The binder covers a mixed surface on CoA pyrophosphatase from Vibrionaceae: nonpolar side chains on the strands, one face of a helix, and loops carrying histidines and charged residues.

Target sequence: MNNQQQILSRFLLAPTTNYDTSHNVRVRQYVSKTDTFKQAAVLIPLVPRNDSFNILLTRRAKHLKHHPGQVAFPGGRHEAYDVDLIATAIRETKEETGILCKRSHILGQLPSLPTISGYMVTPFLSTIAPDYTPQLDPNEVDELFEVPIHYLLNPVNMRTQQFRVEGKIHTIYSIPFSNYSIWGATAQMIKLLSKQLWY

The starting design is a 78-residue, three-helix minibinder: MRLSEADREDVHAFFEFLVQEGQDLFEEVEDSGDDDLEEYGVEFMERAARELGRSFSPAARERIVEVFVRFVRRFRRR

The two are predicted to dock like this:
Amino acid sequence: MNNQQQILSRFLLAPTTNYDTSHNVRVRQYVSKTDTFKQAAVLIPLVPRNDSFNILLTRRAKHLKHHPGQVAFPGGRHEAYDVDLIATAIRETKEETGILCKRSHILGQLPSLPTISGYMVTPFLSTIAPDYTPQLDPNEVDELFEVPIHYLLNPVNMRTQQFRVEGKIHTIYSIPFSNYSIWGATAQMIKLLSKQLWY
Amino acid sequence: MRLSEADREDVHAFFEFLVQEGQDLFEEVEDSGDDDLEEYGVEFMERAARELGRSFSPAARERIVEVFVRFVRRFRRR
């Protein structure tokens, strides 16, 4: 079994894990009790490179109202005409980047992650064609870049810092890569994926 | 510390917003002095209040700006 097949097999066979319980509790405390979470989906694109994968990420356009300039997986809000959240992830990826993802290439999903902005974000893992041709929507995405999977998922490359706020210690995760810093919900999803693939 | 429990909850909600939503601001503040950080802190706090649907008390506002400045100084250019 080649290295790409080993990586895919780990994902398919890995036991389900979940995000840090304290994150979910904290976010739910601070989002209004009367608000329901809006649904969103992201695609975690695995790009075959050499005998491995790179993971595709975007930098959001700096003029956006929410998460301007943030490094994120392609994706967005569920819309009523999406038949399901996989359709949301595929549609938003195409709209933002021009990249086509076939539903048959979806390997599965990670658990949904609540965000302080009131979204429940469901990440879907997919392979995409290594010769994809991006057509970025400059109203949504400034940049597209790939990170080797073994760098991105290696816990040694994740910085962990603690910060005290009002008697509680918060743990903050970030991953530096080139001139980027991966934070927030994206770093949380990467942390969970790392656990599922590497134990 | 003069914060009510509601004020403490507001400071925590602000911090979660900062950690999840504030990455673009760190790029803007990289060349700023410390006085500019407080002004950015007030500006970002007002954004957080709107997005979270909260009205921060004067005591919470003071603490929020303090938390913002302390966080940015530690995590700037990360």
């Amino acid at each position: 079994m080649n290295n790409q097949q080993q990586i895919l097999s780990r994902f398919l066979l890995a036991p389900t894990t979940n995000y840090d319980t304290s994150h979910n509790v904290r976010v739910r405390q601070y989002v209004s009790k009367t608000d329901t979470f809006k649904q969103a989906a992201v695609l975690i694109p695995l790009v075959p490179r050499n005998d491995s994968f790179n993971i595709l990420l975007t930098r959001r356009a700096k003029h956006l109202k929410h998460h301007p300039g943030q490094v994120a997986f392609p994706g967005g809000r569920h819309e009523a005409y999406d038949v399901d959240l996989i359709a949301t992830a595929i549609r938003e990826t195409k709209e933002e980047t021009g990249i086509l993802c076939k539903r048959s290439h979806i390997l599965g999903q990670l658990p949904s992650l609540p965000t302080i902005s009131g979204y429940m974000v469901t990440p879907f893992l997919s392979t995409i064609a290594p010769d994809y041709t991006p057509q970025l929507d400059p109203n949504e995405v400034d940049e597209l870049f790939e990170v080797p999977i073994h760098y991105l998922l290696n816990p040694v490359n994740m910085r962990t810092q603690q910060f005290r706020v009002e008697g509680k210690i918060h743990t903050i995760y970030s991953i530096p890569f080139s001139n980027y810093s991966i934070w927030g919900a994206t770093a949380q999803m990467i942390k969970l994926l790392s656990k599922q693939l590497w134990y | 510390m003069r914060l009510s429990e509601a004020d403490r909850e507001d400071v925590h909600a602000f911090f979660e917003f900062l950690v999840q939503e504030g990455q673009d601001l760190f790029e803007e503040v990289e060349d700023s002095g410390d006085d500019d950080l407080e002004e950015y802190g007030v500006e970002f706090m007002e954004r957080a209040a709107r997005e979270l649907g909260r009205s921060f008390s004067p005591a919470a506002r003071e603490r929020i700006v303090e938390v913002f400045v302390r966080f940015v100084r530690r995590f700037r250019r990360r």

All structures and effects on binding here are computed predictions, not laboratory measurements.

## Variant 1

L3Y, E16L, E21R and E51D come together. Binder L3 touches target E166, E16 meets target Y30 and I116 and salt-bridges R26, E21 hydrogen-bonds target H67, and E51 grazes target K65 and H66.

These changes yield a looser predicted binder. L16 keeps its neighbours but loses the salt bridge, Y3 hydrogen-bonds target E166, R21 bonds target H67 and S117, and D51 has no lasting contact. No single change can be blamed.

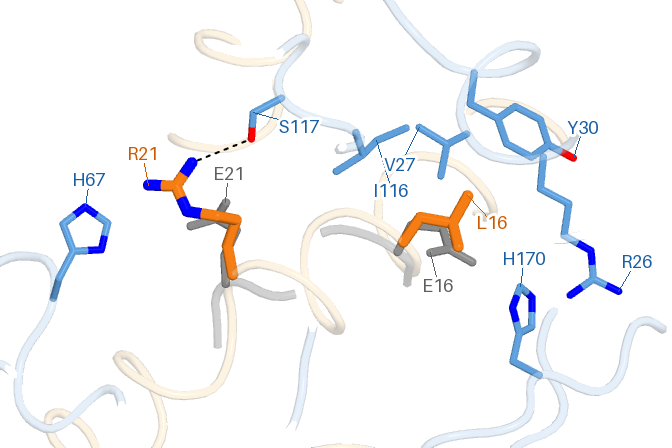
E16L and E21R, old side chains gray and new ones orange, with target residues including R26, Y30 and H67 in blue. Each close-up shows one of several predicted models, with close polar atoms joined by dashes; only those that persist from model to model count as bonds in the text.

## Variant 2

Next are F15Y, V19I, Q20N and R63V. Binder F15 lies against target F163, V165, H170 and I172, and V19 also touches I172. Binder Q20 hydrogen-bonds target Q70 and the I116 backbone, while R63 pairs with target E166.

Against the starting design, this set likely loses heavily on predicted binding. The binder cannot be placed reliably, so contacts offer no explanation.

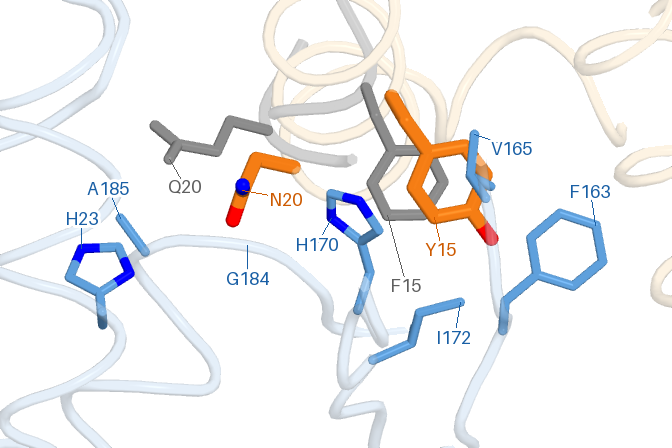
F15Y and Q20N, with target F163, V165, H170 and I172.

## Variant 3

E16I alone replaces the helix 1 glutamate beside target R26, Y30 and I116.

The variant shows improved predicted binding and becomes the best design so far. I16 gives up the salt bridge but keeps those neighbours and adds target H170. A branched hydrocarbon probably suits this partly nonpolar spot better than a carboxylate, which is costly to bury.

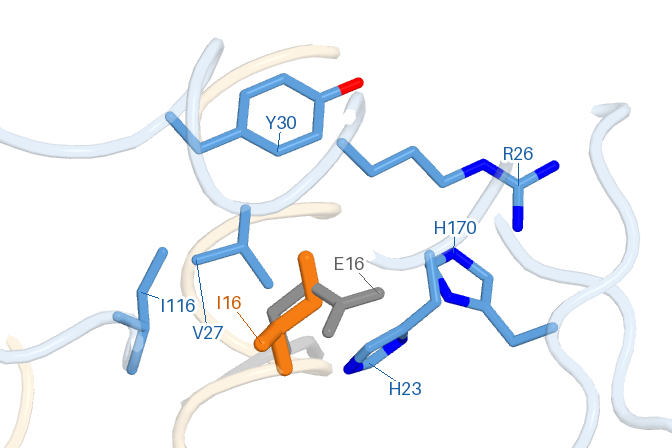
E16I, with target R26, Y30, I116 and H170.

## Variant 4

R47H changes a helix 2 residue that only brushes target P68.

The predicted effect is about neutral, and the change is not kept. H47 has no lasting target contact, suggesting the arginine contributes little here.

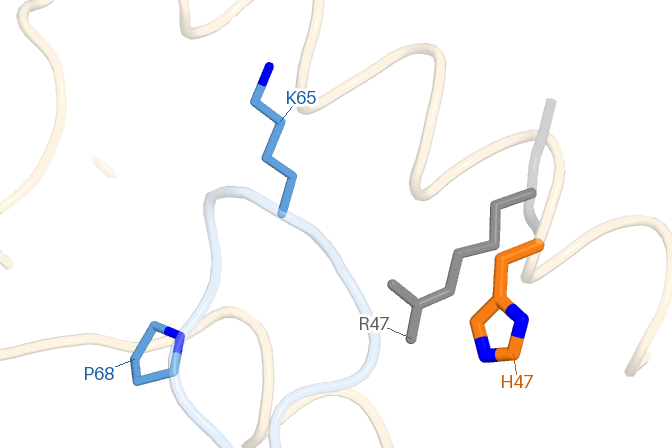
R47H, with target K65 and P68.

## Variant 5

This variant combines F15I, Q20N, R54M and R63Q. Binder F15 occupies the target's F163 patch, Q20 and R54 bond the backbones of target I116 and Y30 respectively, and R63 pairs with target E166.

Together they yield a far looser predicted binder, with no dependable placement. Variant 2 also alters binder positions 15, 20 and 63, which casts suspicion on them without isolating any.

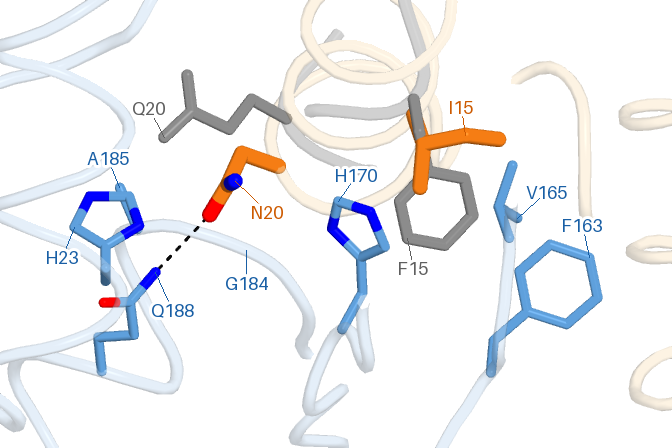
Q20N and F15I, with target H23, F163, V165 and H170.

## Variant 6

E21R now comes alone, replacing a glutamate that hydrogen-bonds target H67 and S117.

Against the best design so far, it is predicted to lose on binding. R21 merely skims target Q70 and S117. These loops seem to prefer a shorter, acidic side chain, which may also partly explain variant 1.

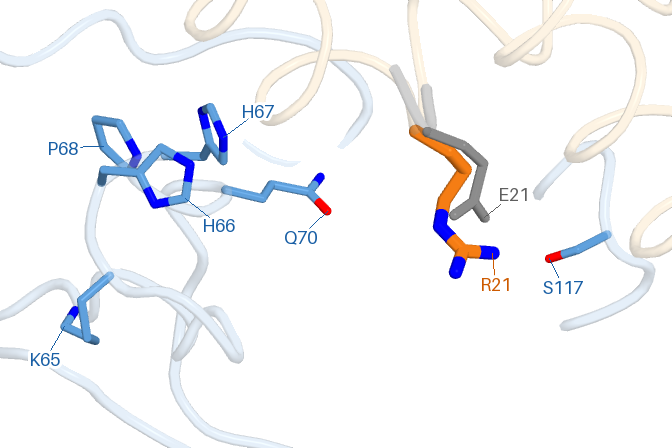
E21R, with target H67, Q70 and S117.

## Variant 7

F15W and Q23H both alter helix 1. Binder F15 sits on the target's F163 patch, while Q23 touches target Q70 and hydrogen-bonds W183 and the S181 backbone.

The variant shows greatly reduced predicted binding. W15 keeps its neighbours and adds a hydrogen bond to target H170, while binder H23 loses the S181 bond. That loss or tryptophan's bulk could be responsible.

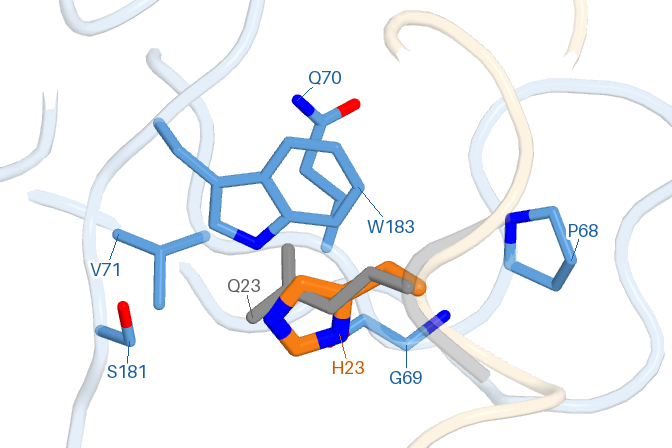
Q23H, with target Q70, S181 and W183.

## Variant 8

E9D shortens a helix 1 side chain resting against target Y30.

The modelled effect is roughly neutral, so E9 stays. D9 keeps both the charge and the contact, probably explaining the tie.

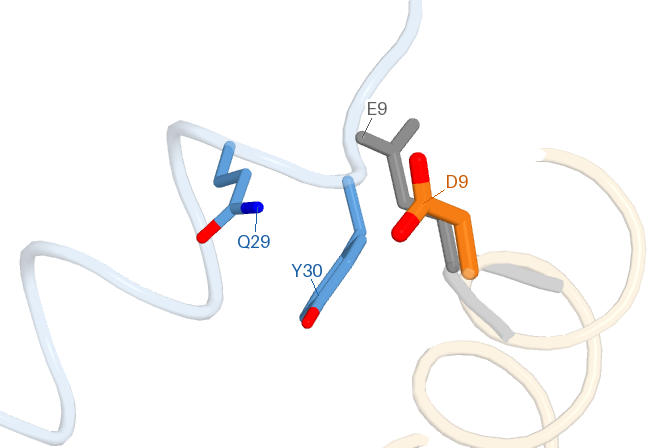
E9D, with target Q29 and Y30.

## Variant 9

The changes are A13F, I16N, Q23F and R74I. Binder A13 grazes target Y30 and I116, where I16 also sits. Binder Q23 bonds target S181 and W183, and R74 bonds the target's Q162 backbone.

They yield a much looser binder in the prediction. F13 gains contact, but N16 loses target Y30 and H170, F23 loses the S181 bond, and I74 retains only target F163. A polar residue at 16 and a nonpolar one at 23 plausibly mismatch their surroundings.

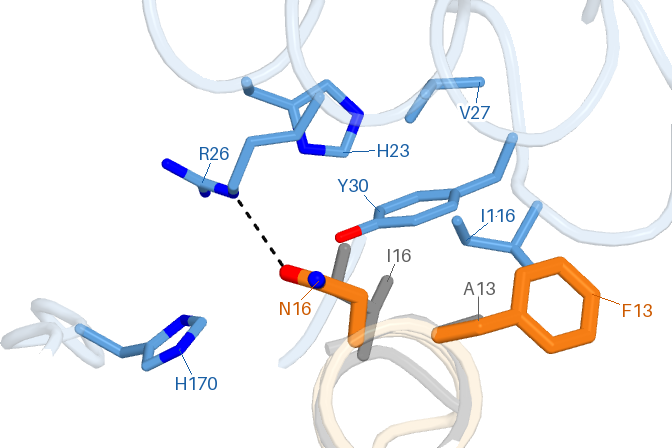
I16N and A13F, with target R26, Y30 and I116.

## Variant 10

Here F15L, L18H, Q23R and R70L are combined. Binder F15 and R70 touch target F163, with R70 also bonding the target's R164 backbone. Binder L18 brushes target W183, which Q23 hydrogen-bonds.

Against the best design so far, this set is expected to lose badly on binding. L15 no longer reaches target F163 or I172, R23 touches only target P68, L70 disengages, and H18 stays marginal. Lost packing and lost hydrogen bonds may both contribute.

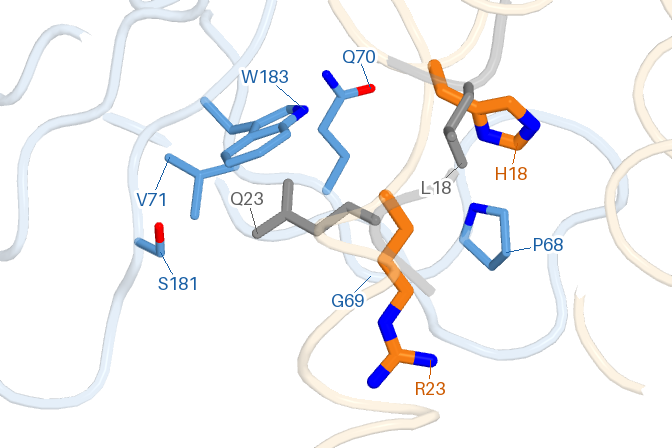
Q23R and L18H, with target P68, S181 and W183.

## Variant 11

Q20E is paired with F75M. Binder Q20 contacts target Q70, T115 and I116, and F75, in helix 3, leans on target Q161 and I172.

The variant shows improved predicted binding, and both changes are carried forward. E20 keeps the same contacts, while M75 only grazes target Q161. Elsewhere, binder E9 gains a salt bridge to target K33, and D10 a hydrogen bond to target Y30. A small resettling may help, as the changed residues' own contacts do not explain the gain.

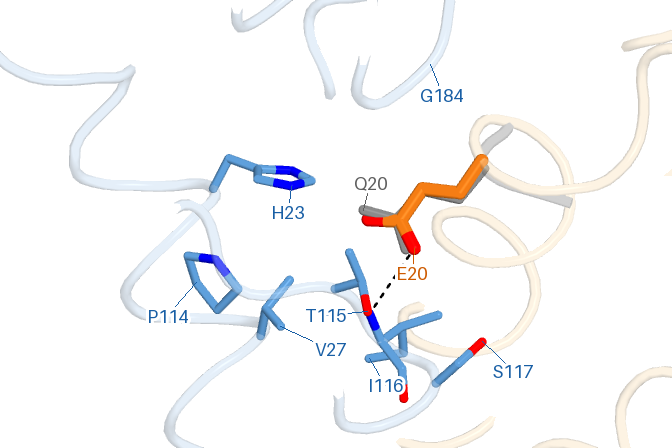
Q20E, with target T115, I116 and S117.

## Variant 12

E27D and F71Y alter a glutamate salt-bridged to target R59 and a ring nestled among target F163, I172 and W183.

Their predicted effect is a reduction in binding. D27 loses R59 and Y71 loses W183. Aspartate may be too short, or the added hydroxyl unwelcome on a nonpolar patch.

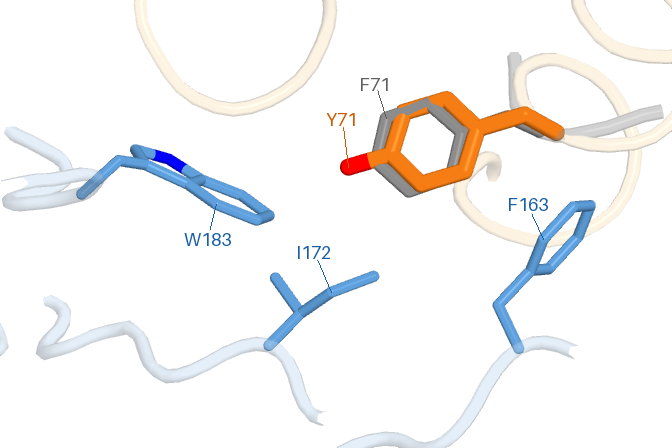
F71Y, with target F163, I172 and W183.

## Variant 13

H12N comes with R74A. Binder H12 contacts target V165, K168 and H170, and R74 contacts target Q162 and F163.

The pair yields a predicted binder about equal to the best design so far, and is not kept. N12 retains its neighbours and adds a bond to the target's V165 backbone, while A74 just brushes target F163. The effects may be small or may cancel.

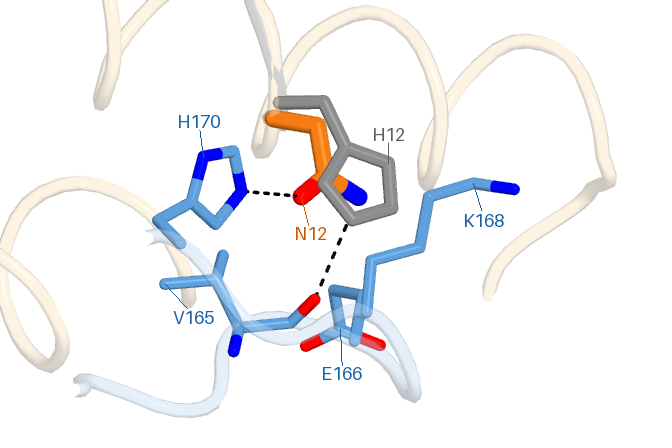
H12N, with target V165, K168 and H170.

## Variant 14

S4T changes a binder loop residue with no persistent target contact.

It likely ties on predicted binding, so S4 stays. T4 is equally unengaged, which presumably explains the result.

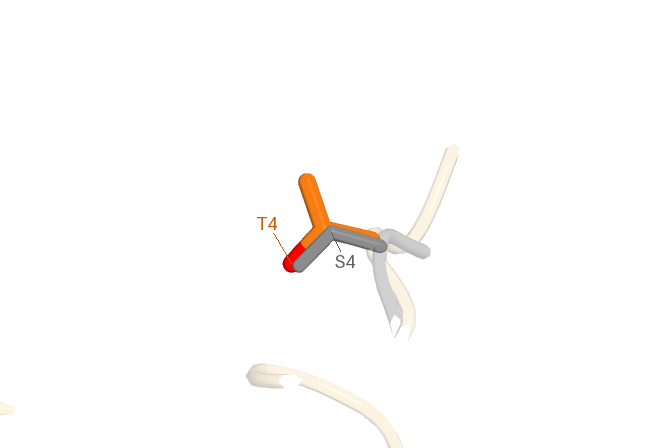
S4T, with no target residue close enough to draw.

## Variant 15

H12Q, V19G, R70E and R74V come together. Binder H12 hydrogen-bonds target H170, V19 touches target I172 and W183, and R70 and R74 bond the backbones of target R164 and Q162 respectively.

The variant shows improved predicted binding, and all four changes are kept. Q12 keeps its neighbours without the hydrogen bond, while G19 and E70 make only glancing contact. Binder V74 and M75 lie against target Q161 and F163, and their backbones bond target R159. Helix 3 may seat better, though no change can take individual credit.

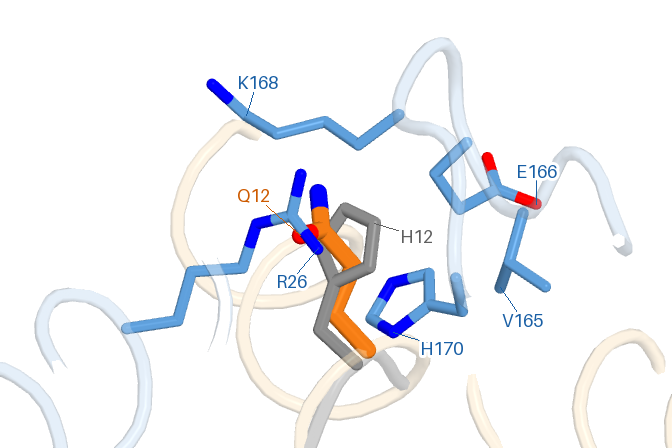
H12Q, with target V165, K168 and H170.

## What the target favors

Variant 15 is the best overall, predicted to bind far better than the start. It carries H12Q, E16I, V19G, Q20E, R70E, R74V and F75M: MRLSEADREDVQAFFIFLGEEGQDLFEEVEDSGDDDLEEYGVEFMERAARELGRSFSPAARERIVEVFVEFVRVMRRR

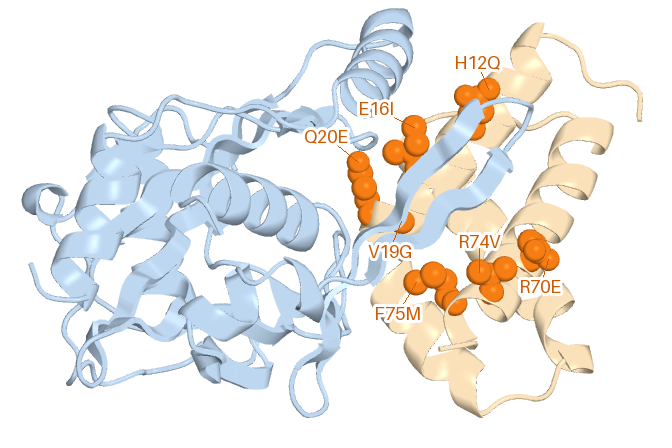
The final complex, target pale blue and binder pale orange, with side chains that differ from the start as orange spheres.

The predictions favor a nonpolar centre, with binder F15 and F71 against target F163 and I172, and isoleucine at binder position 16 beside target I116. Around it they favor well-fitted polar groups: binder E21 at target H67, Q23 at target S181 and W183, and E27 at target R59. Of these preferences, only those at 16 and 21 rest on single changes. Binder E20 with M75, and Q12, G19, E70 and V74 together, are supported only as sets.

Binder positions 4, 9 and 47 tolerate the changes tried. The predictions argue against arginine at 21, the E27D and F71Y pair, and replacing F15 or Q23: every variant altering either of those two fares far worse, although always alongside other changes.